Substitutions in a nanobody designed against ChrR

The target was the anti-sigma factor ChrR from Mesorhizobium: MWKGQVVTTQALTNRLERGSRFIDLNSVEWTQAEPGVYMKAIYKDEASGESTILMKLDPGTRSAMHSHDQLEEVLVLEGSFSDRDNTYTAGQYCIRAVGAEHETFSEHGGIVLLIYRK

The starting nanobody, numbered sequentially along its chain, was: EVQLQESGGGLVQAGGSLRLSCAASGSINSKYNVGWYRQAPGKQREVVAVIRVGGGPNYVDSVKGRFTISRDNAKNTVYLQMNSLKPEDTAVYYCNVLDLDDFFYQEWGKGTLVTVSS

Predicted complex (target, then binder):
């Protein structure tokens, strides 16, 4: 198995009860979930199911976001993202209720921070 | 844990066909995105095709119309039918499963070499 093919996550996998955990996202490899869609795992708490990920879209990419049984928070870090009704650019924030399904389009590409809560 | 084993790689002349198989040690078709990725010598690994949970296949543009990803739930196996092969399709092909709802759990196969001669 060739080393550059294995996605190695350094995400925090349990709730952090004390202190701080420092994660260098540049050291976390991108995982391609679909053509033009990349993700990095940052945090997960296996007990609650809460998680945080970074998602990148190549220009012209559509992504069917998976259905959410959790509240989803989205911070746009770079570029722009559109759903059916809105376009979001860097610095803008979206909160999506439990059960919302949607496709996301990024005409020019972009990067978002995604946070899933109960 | 899920273990993946690819088979079906080999040497084929341009214009030919190959069918890759990926056998999984556990049930994968109810909760995983399944996919095929490839890496040519000196290049980064790239996605070829993915089947989403509950959805249809998605392909990188360079293989659309030539490659078909499919799965057989009874055999717990994912296939990649590769038709009209070109020398630029030469790569090691890897099977992948990815569960976006289980903290980015993923597994990779060891890869199978496909060589397309002109």
């Amino acid at each position: 198995m060739w080393k550059g093919q294995v996605v190695t996550t350094q995400a925090l996998t349990n709730r952090l009860e004390r202190g701080s955990r420092f994660i260098d996202l540049n050291s976390v490899e991108w995982t391609q979930a679909e053509p033009g869609v990349y993700m990095k795992a940052i945090y997960k708490d296996e007990a609650s199911g809460e998680s945080t990920i970074l998602m990148k879209l190549d220009p012209g990419t559509r992504s069917a976001m998976h259905s959410h049984d959790q509240l989803e928070e989205v911070l746009v870090l770079e570029g722009s993202f559109s759903d059916r009704d809105n376009t979001y650019t860097a610095g803008q924030y979206c909160i999506r209720a439990v059960g919302a399904e949607h496709e996301t389009f990024s005409e020019h590409g972009g990067i978002v921070l995604l946070i899933y809560r109960k | 844990e899920v273990q993946l084993q690819e088979s079906g790689g080999g040497l084929v002349q341009a214009g030919g066909s190959l069918r890759l198989s990926c056998a999984a040690s556990g049930s994968i078709n109810s909760k995983y995105n399944v996919g095929w990725y490839r890496q040519a010598p000196g290049k980064q690994r790239e996605v070829v095709a993915v089947i989403r949970v509950g959805g249809g296949p998605n392909y990188v543009d360079s293989v659309k119309g030539r490659f078909t990803i499919s799965r057989d739930n009874a055999k717990n196996t994912v296939y990649l039918q590769m038709n009209s092969l070109k020398p630029e399709d030469t790569a090691v092909y890897y099977c992948n499963v990815l569960d976006l709802d289980d903290f980015f759990y993923q597994e990779w196969g060891k890869g199978t070499l496909v060589t397309v001669s002109s």

All structures and outcomes below were computed, and none was measured experimentally.

The first candidate combined R52K in CDR2 with F103K, F104M and Q106T in CDR3. On the target, Arg52 had formed a salt bridge with Glu34 and touched Ala64, Phe103 had packed against Lys44 and Gly49, Phe104 had covered Met39, Ala41 and Ile53, and Gln106 had grazed Thr31. Predicted affinity fell relative to the starting design. No reliable pose emerged, although losing two aromatic rings may have contributed.

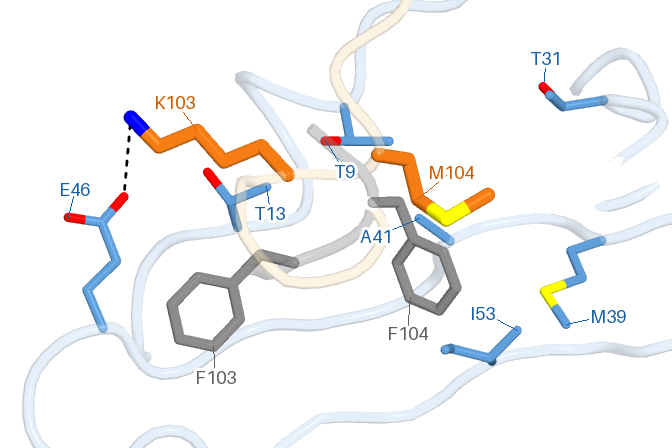
F103K and F104M near target Met39, Ala41 and Ile53, with old side chains gray, new ones orange and target residues blue. Each close-up shows one of several predicted models, with close polar atoms joined by dashes; the text follows the consensus of the predictions, so the two can differ.

The next candidate carried N33G in CDR1 with L98S, F103H and F104L. Asn33 had lacked a steady partner, whereas Leu98 had rested on target Ala33 beside the two phenylalanine contacts. It ranked worse, and its placement was uncertain. Reduced hydrophobic surface in CDR3 was a plausible cause.

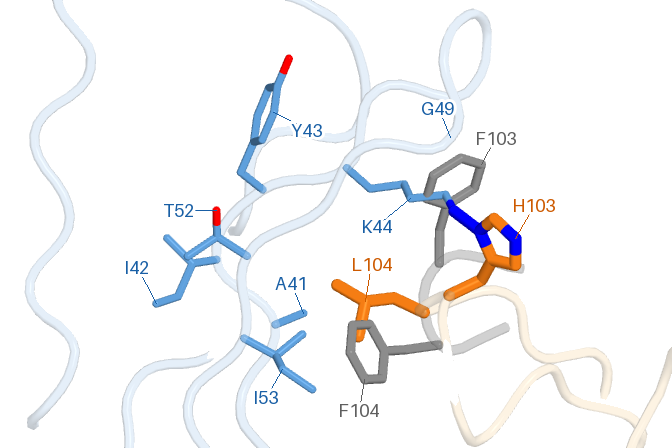
F104L and F103H near target Ala41, Lys44 and Ile53.

Another candidate paired N58F and Y59M with F103Q and F104L, again replacing both rings. Asn58 had hydrogen-bonded to target Glu34 and packed against Pro35, which Tyr59 only brushed. It was predicted to bind more weakly. Without a dependable pose, no single substitution could be blamed.

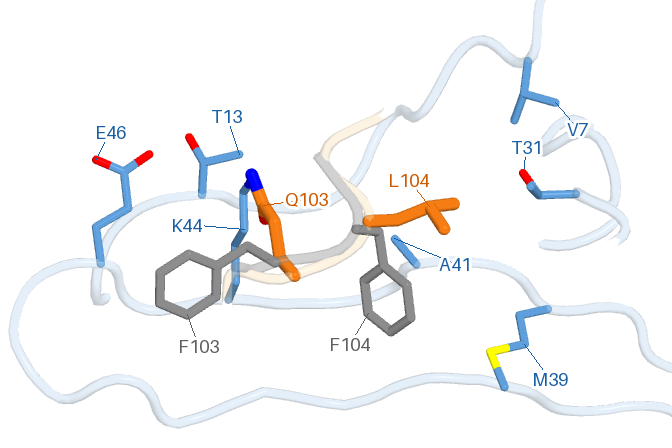
F103Q and F104L, superposed on the earlier pose, near target Met39, Ala41 and Lys44.

L98M alone changed the CDR3 residue resting on target Ala33. The result was a predicted gain, and this candidate became the running best. Met98 reached both Thr31 and Ala33 of the target, and in a shifted pose binder Asp101 gained a backbone hydrogen bond with target Lys44. The longer, flexible side chain probably fitted this strand better while remaining hydrophobic.

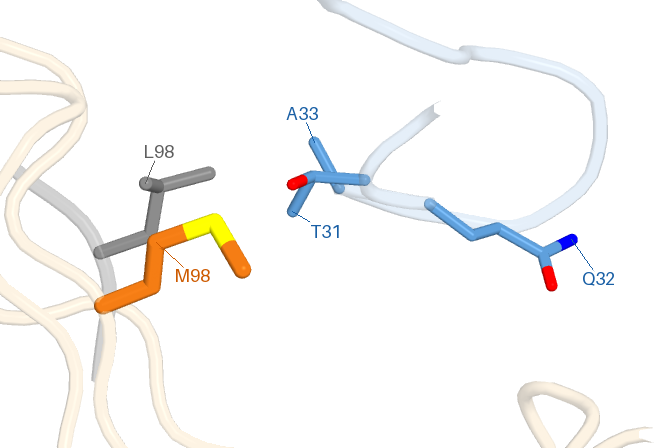
L98M beside target Thr31, Gln32 and Ala33.

R52H, D101E, D102Y and F104S were then introduced together. Arg52 had paired with target Glu34, Asp101 had bonded to Lys44, Asp102 had lain near the like-charged Glu46, and Phe104 had packed against Ala11, Thr13, Ala41 and Lys44. The candidate ranked far worse and could not be placed reliably. Any relief of charge repulsion was presumably outweighed by the other changes.

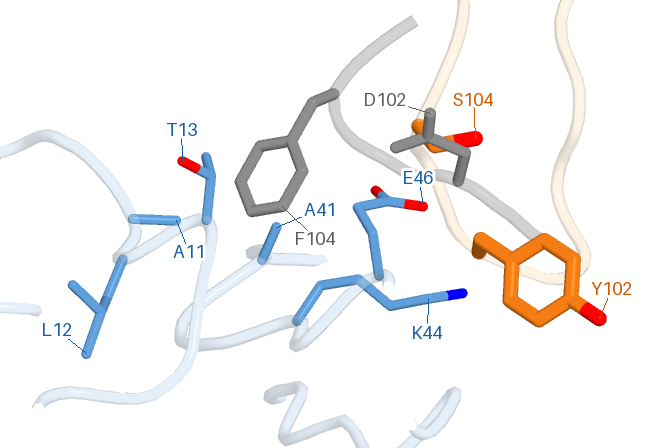
D102Y and F104S, superposed on the earlier pose, near target Ala41, Lys44 and Glu46.

F104E by itself replaced the ring lying against those same four target residues. Predicted affinity fell sharply, and no trustworthy pose remained. With CDR3 arranged as it then was, a carboxylate apparently could not make up for the lost nonpolar packing.

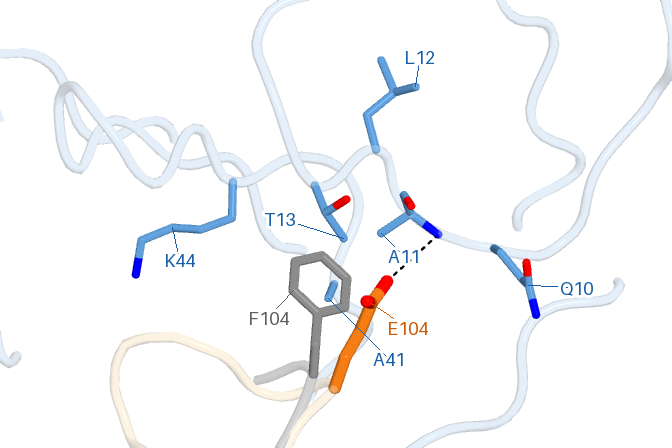
F104E near target Ala11, Thr13, Ala41 and Lys44.

N58H altered the CDR2 residue that bonded to target Glu34 and touched Pro35. It was predicted to weaken binding. The complex was too uncertain to interpret, but a ring may have been too bulky here, consistent with the earlier candidate containing N58F.

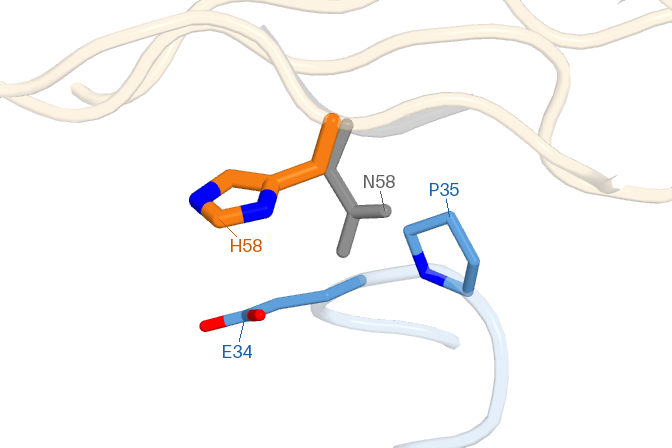
N58H beside target Glu34 and Pro35.

R52I exchanged the arginine paired with target Glu34 for a branched hydrocarbon. A large predicted loss followed, with no credible pose. Isoleucine probably lacked the reach and polarity to lie against this acidic residue, and neither lysine nor histidine had fared well in combination.

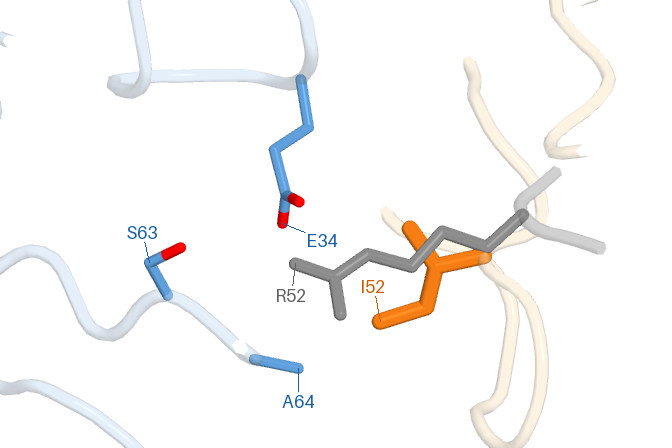
R52I near target Glu34, Ser63 and Ala64.

L100Q changed a CDR3 residue that by then only skimmed target Ala33. The ranking was essentially unchanged, and the running best was kept. Gln100 grazed target His66 in a shifted pose, where binder Asp102 formed a salt bridge with target Lys44 and Phe104 reached Ser51. Those gains may have been offset by the loss of the contacts from Met98 to target Thr31 and from Asp101 to Lys44.

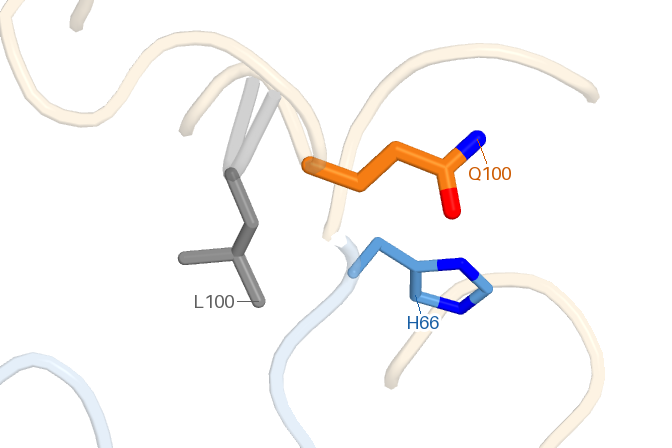
L100Q near target His66, with the old binder superposed on the new pose.

V50Y enlarged a CDR2 residue that packed against target Glu34. The candidate was predicted to bind much more weakly and had no well-defined pose. There was probably too little room for an aromatic ring.

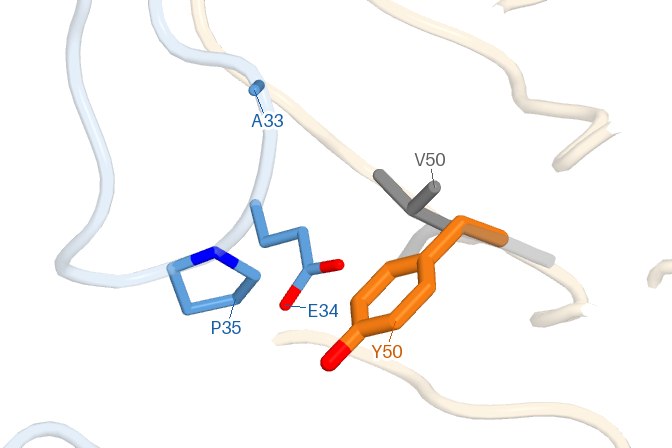
V50Y beside target Ala33, Glu34 and Pro35.

V50I added just one carbon to the same valine against target Glu34. It ranked worse. Ile50 made only glancing contact with target Ala33, Glu34 and Pro35, suggesting that even modest extra bulk spoiled a close fit.

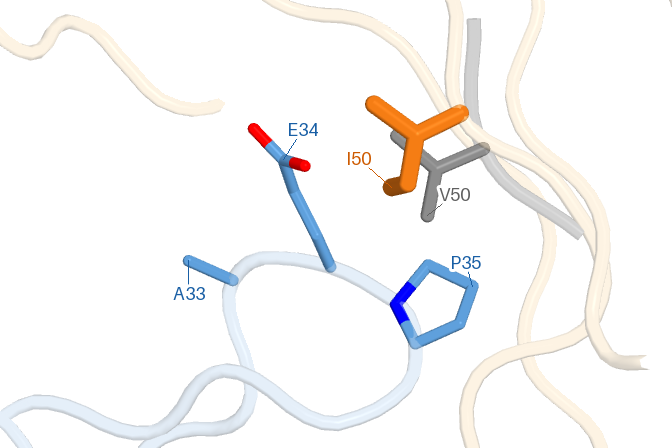
V50I beside target Ala33, Glu34 and Pro35.

L100F put a ring in place of the leucine skimming target Ala33. Predicted affinity held about level, and the substitution was not retained. Phe100 scarcely reached target Met65, while target Lys44 traded its bond with binder Asp101 for a salt bridge with Asp102. Tolerance of both glutamine and phenylalanine suggested that position 100 was peripheral.

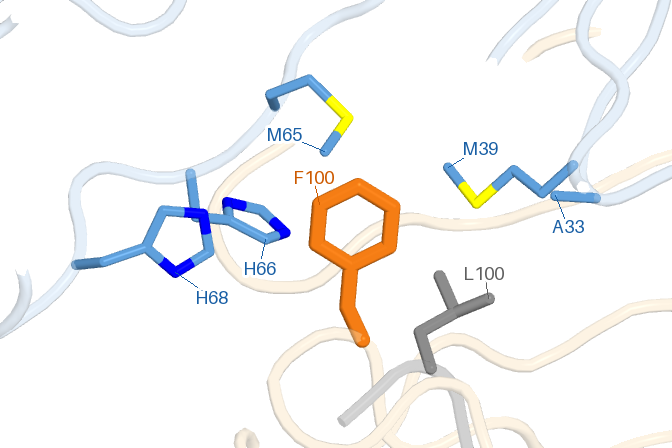
L100F near target Ala33, Met65 and His66.

G54N, N58A, L100Y and D101I made up the following candidate. Gly54 had lacked a steady contact, Asn58 had engaged target Glu34 and Pro35, Leu100 had skimmed Ala33, and Asp101 had bonded to Lys44. It was predicted to bind more tightly and became the running best. In a shifted pose, Asn54 packed against target His66, Ala58 against Pro35 and Ile101 against Tyr116, while Tyr100 had no steady partner. Binder Asp102 left the vicinity of target Glu46, forming a salt bridge with Lys44 and a hydrogen bond with Ser51. Framework Tyr37 bonded to the backbone of target Ala33, although Met98 lost target Thr31. Broader packing and a better-placed charge probably helped, but no substitution could be credited individually.

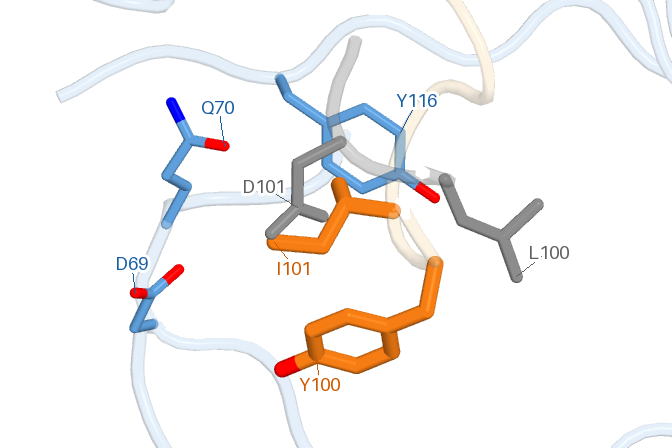
D101I and L100Y near target Gln70 and Tyr116, with the old binder superposed on the new pose.

I101Q, D102N, F103G and F104E then rewrote a stretch of CDR3. On the target, Ile101 had touched Tyr116, Asp102 had engaged Lys44 and Ser51, Phe103 had covered Ala33 and Met39, and Phe104 had contacted Ala11, Ala41 through Lys44, and Ile53. The candidate ranked about the same and was set aside. The pose moved, with Gln101 hydrogen-bonding to target Ser51, His68 and Gln70, Gly103 bonding through the backbone to Thr31, and Glu104 forming a salt bridge with Lys44. Asn102 made only faint contacts, but Tyr100 now covered target Ala33 and Met39 and bonded to Glu34. These replacements may explain why F104E was tolerated here but not alone.

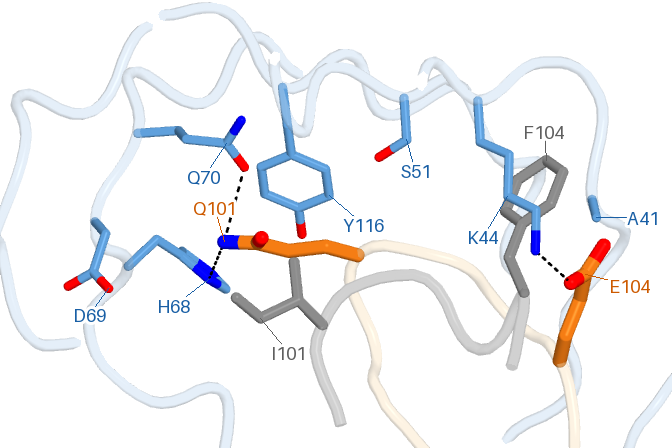
F104E and I101Q near target Lys44, His68, Gln70 and Tyr116.

Y105P changed a CDR3 residue with no steady target contact. Predicted affinity rose greatly, making this the running best. Pro105 had no steady contact either, but binder Asn33 gained a hydrogen bond with target Glu34, Asp99 a salt bridge with Lys44, and Asp102 packing against Tyr116. Meanwhile Arg52 lost its salt bridge but still packed against target Glu34, Tyr37 lost its bond to target Gln32, and Phe104 left Ile42. Proline restricts backbone rotation, so it may have held the loop in a favorable shape.

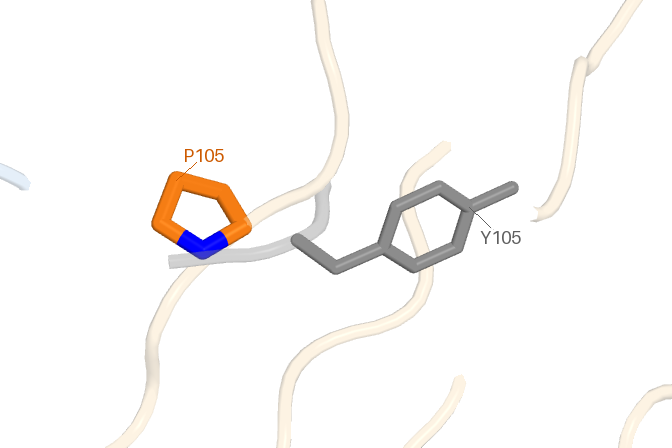
Y105P, with no target residue close enough to be drawn.

A further candidate combined V50G, A58V, Y100N and F104Y. Val50 had packed against target Glu34 and Ala58 against Pro35, Tyr100 had lacked a partner, and Phe104 had spanned Met39, Ala41, Tyr43, Lys44, Ser51 and Ile53. The set was predicted to weaken binding severely. Gly50 lost its contact, Val58 only brushed target Pro35, Asn100 remained unengaged, and Tyr104 kept all its partners except Ser51. Arg52 regained its salt bridge, but binder Asn33 lost its bond to target Glu34 and Asp102 its packing against Ser51. Looser packing around target Glu34 and Pro35 was one possible explanation.

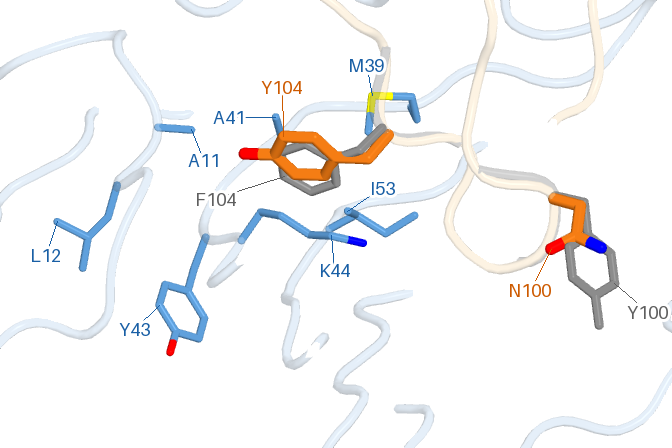
F104Y and Y100N, with target Met39, Ala41, Tyr43, Lys44 and Ile53 among the residues drawn.

The best design overall carried G54N, N58A, L98M, L100Y, D101I and Y105P. It ranked far better than the start, although its modelled interface was only moderately certain. Its sequence was: EVQLQESGGGLVQAGGSLRLSCAASGSINSKYNVGWYRQAPGKQREVVAVIRVNGGPAYVDSVKGRFTISRDNAKNTVYLQMNSLKPEDTAVYYCNVMDYIDFFPQEWGKGTLVTVSS

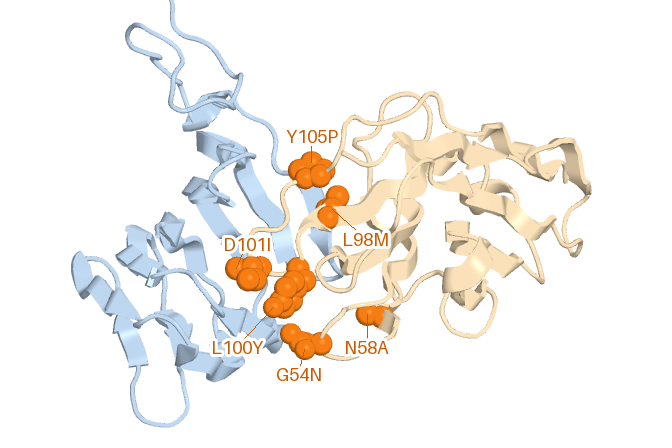
The final complex, with the target pale blue, the binder pale orange and side chains differing from the start as orange spheres.

Overall, the predictions favored a close fit along target Gln32 to Pro35, provided by framework Tyr37 and Val47, Val50, a small residue at 58 and Met98. Target Glu34 was best served by binder Asn33 and the long side chain of Arg52, whose salt bridge was dispensable. They also favored Phe103 and Phe104 over the nonpolar surface around target Met39, Ala41 and Ile53, acidic residues at 99 and 102 facing target Lys44, and proline at 105. Binder Asn54 and Ile101 extended the interface to target His66 and Tyr116, while position 100 was permissive. The predictions argued against resizing Val50, placing a ring at 58, replacing Arg52, or removing the CDR3 phenylalanines without compensating contacts.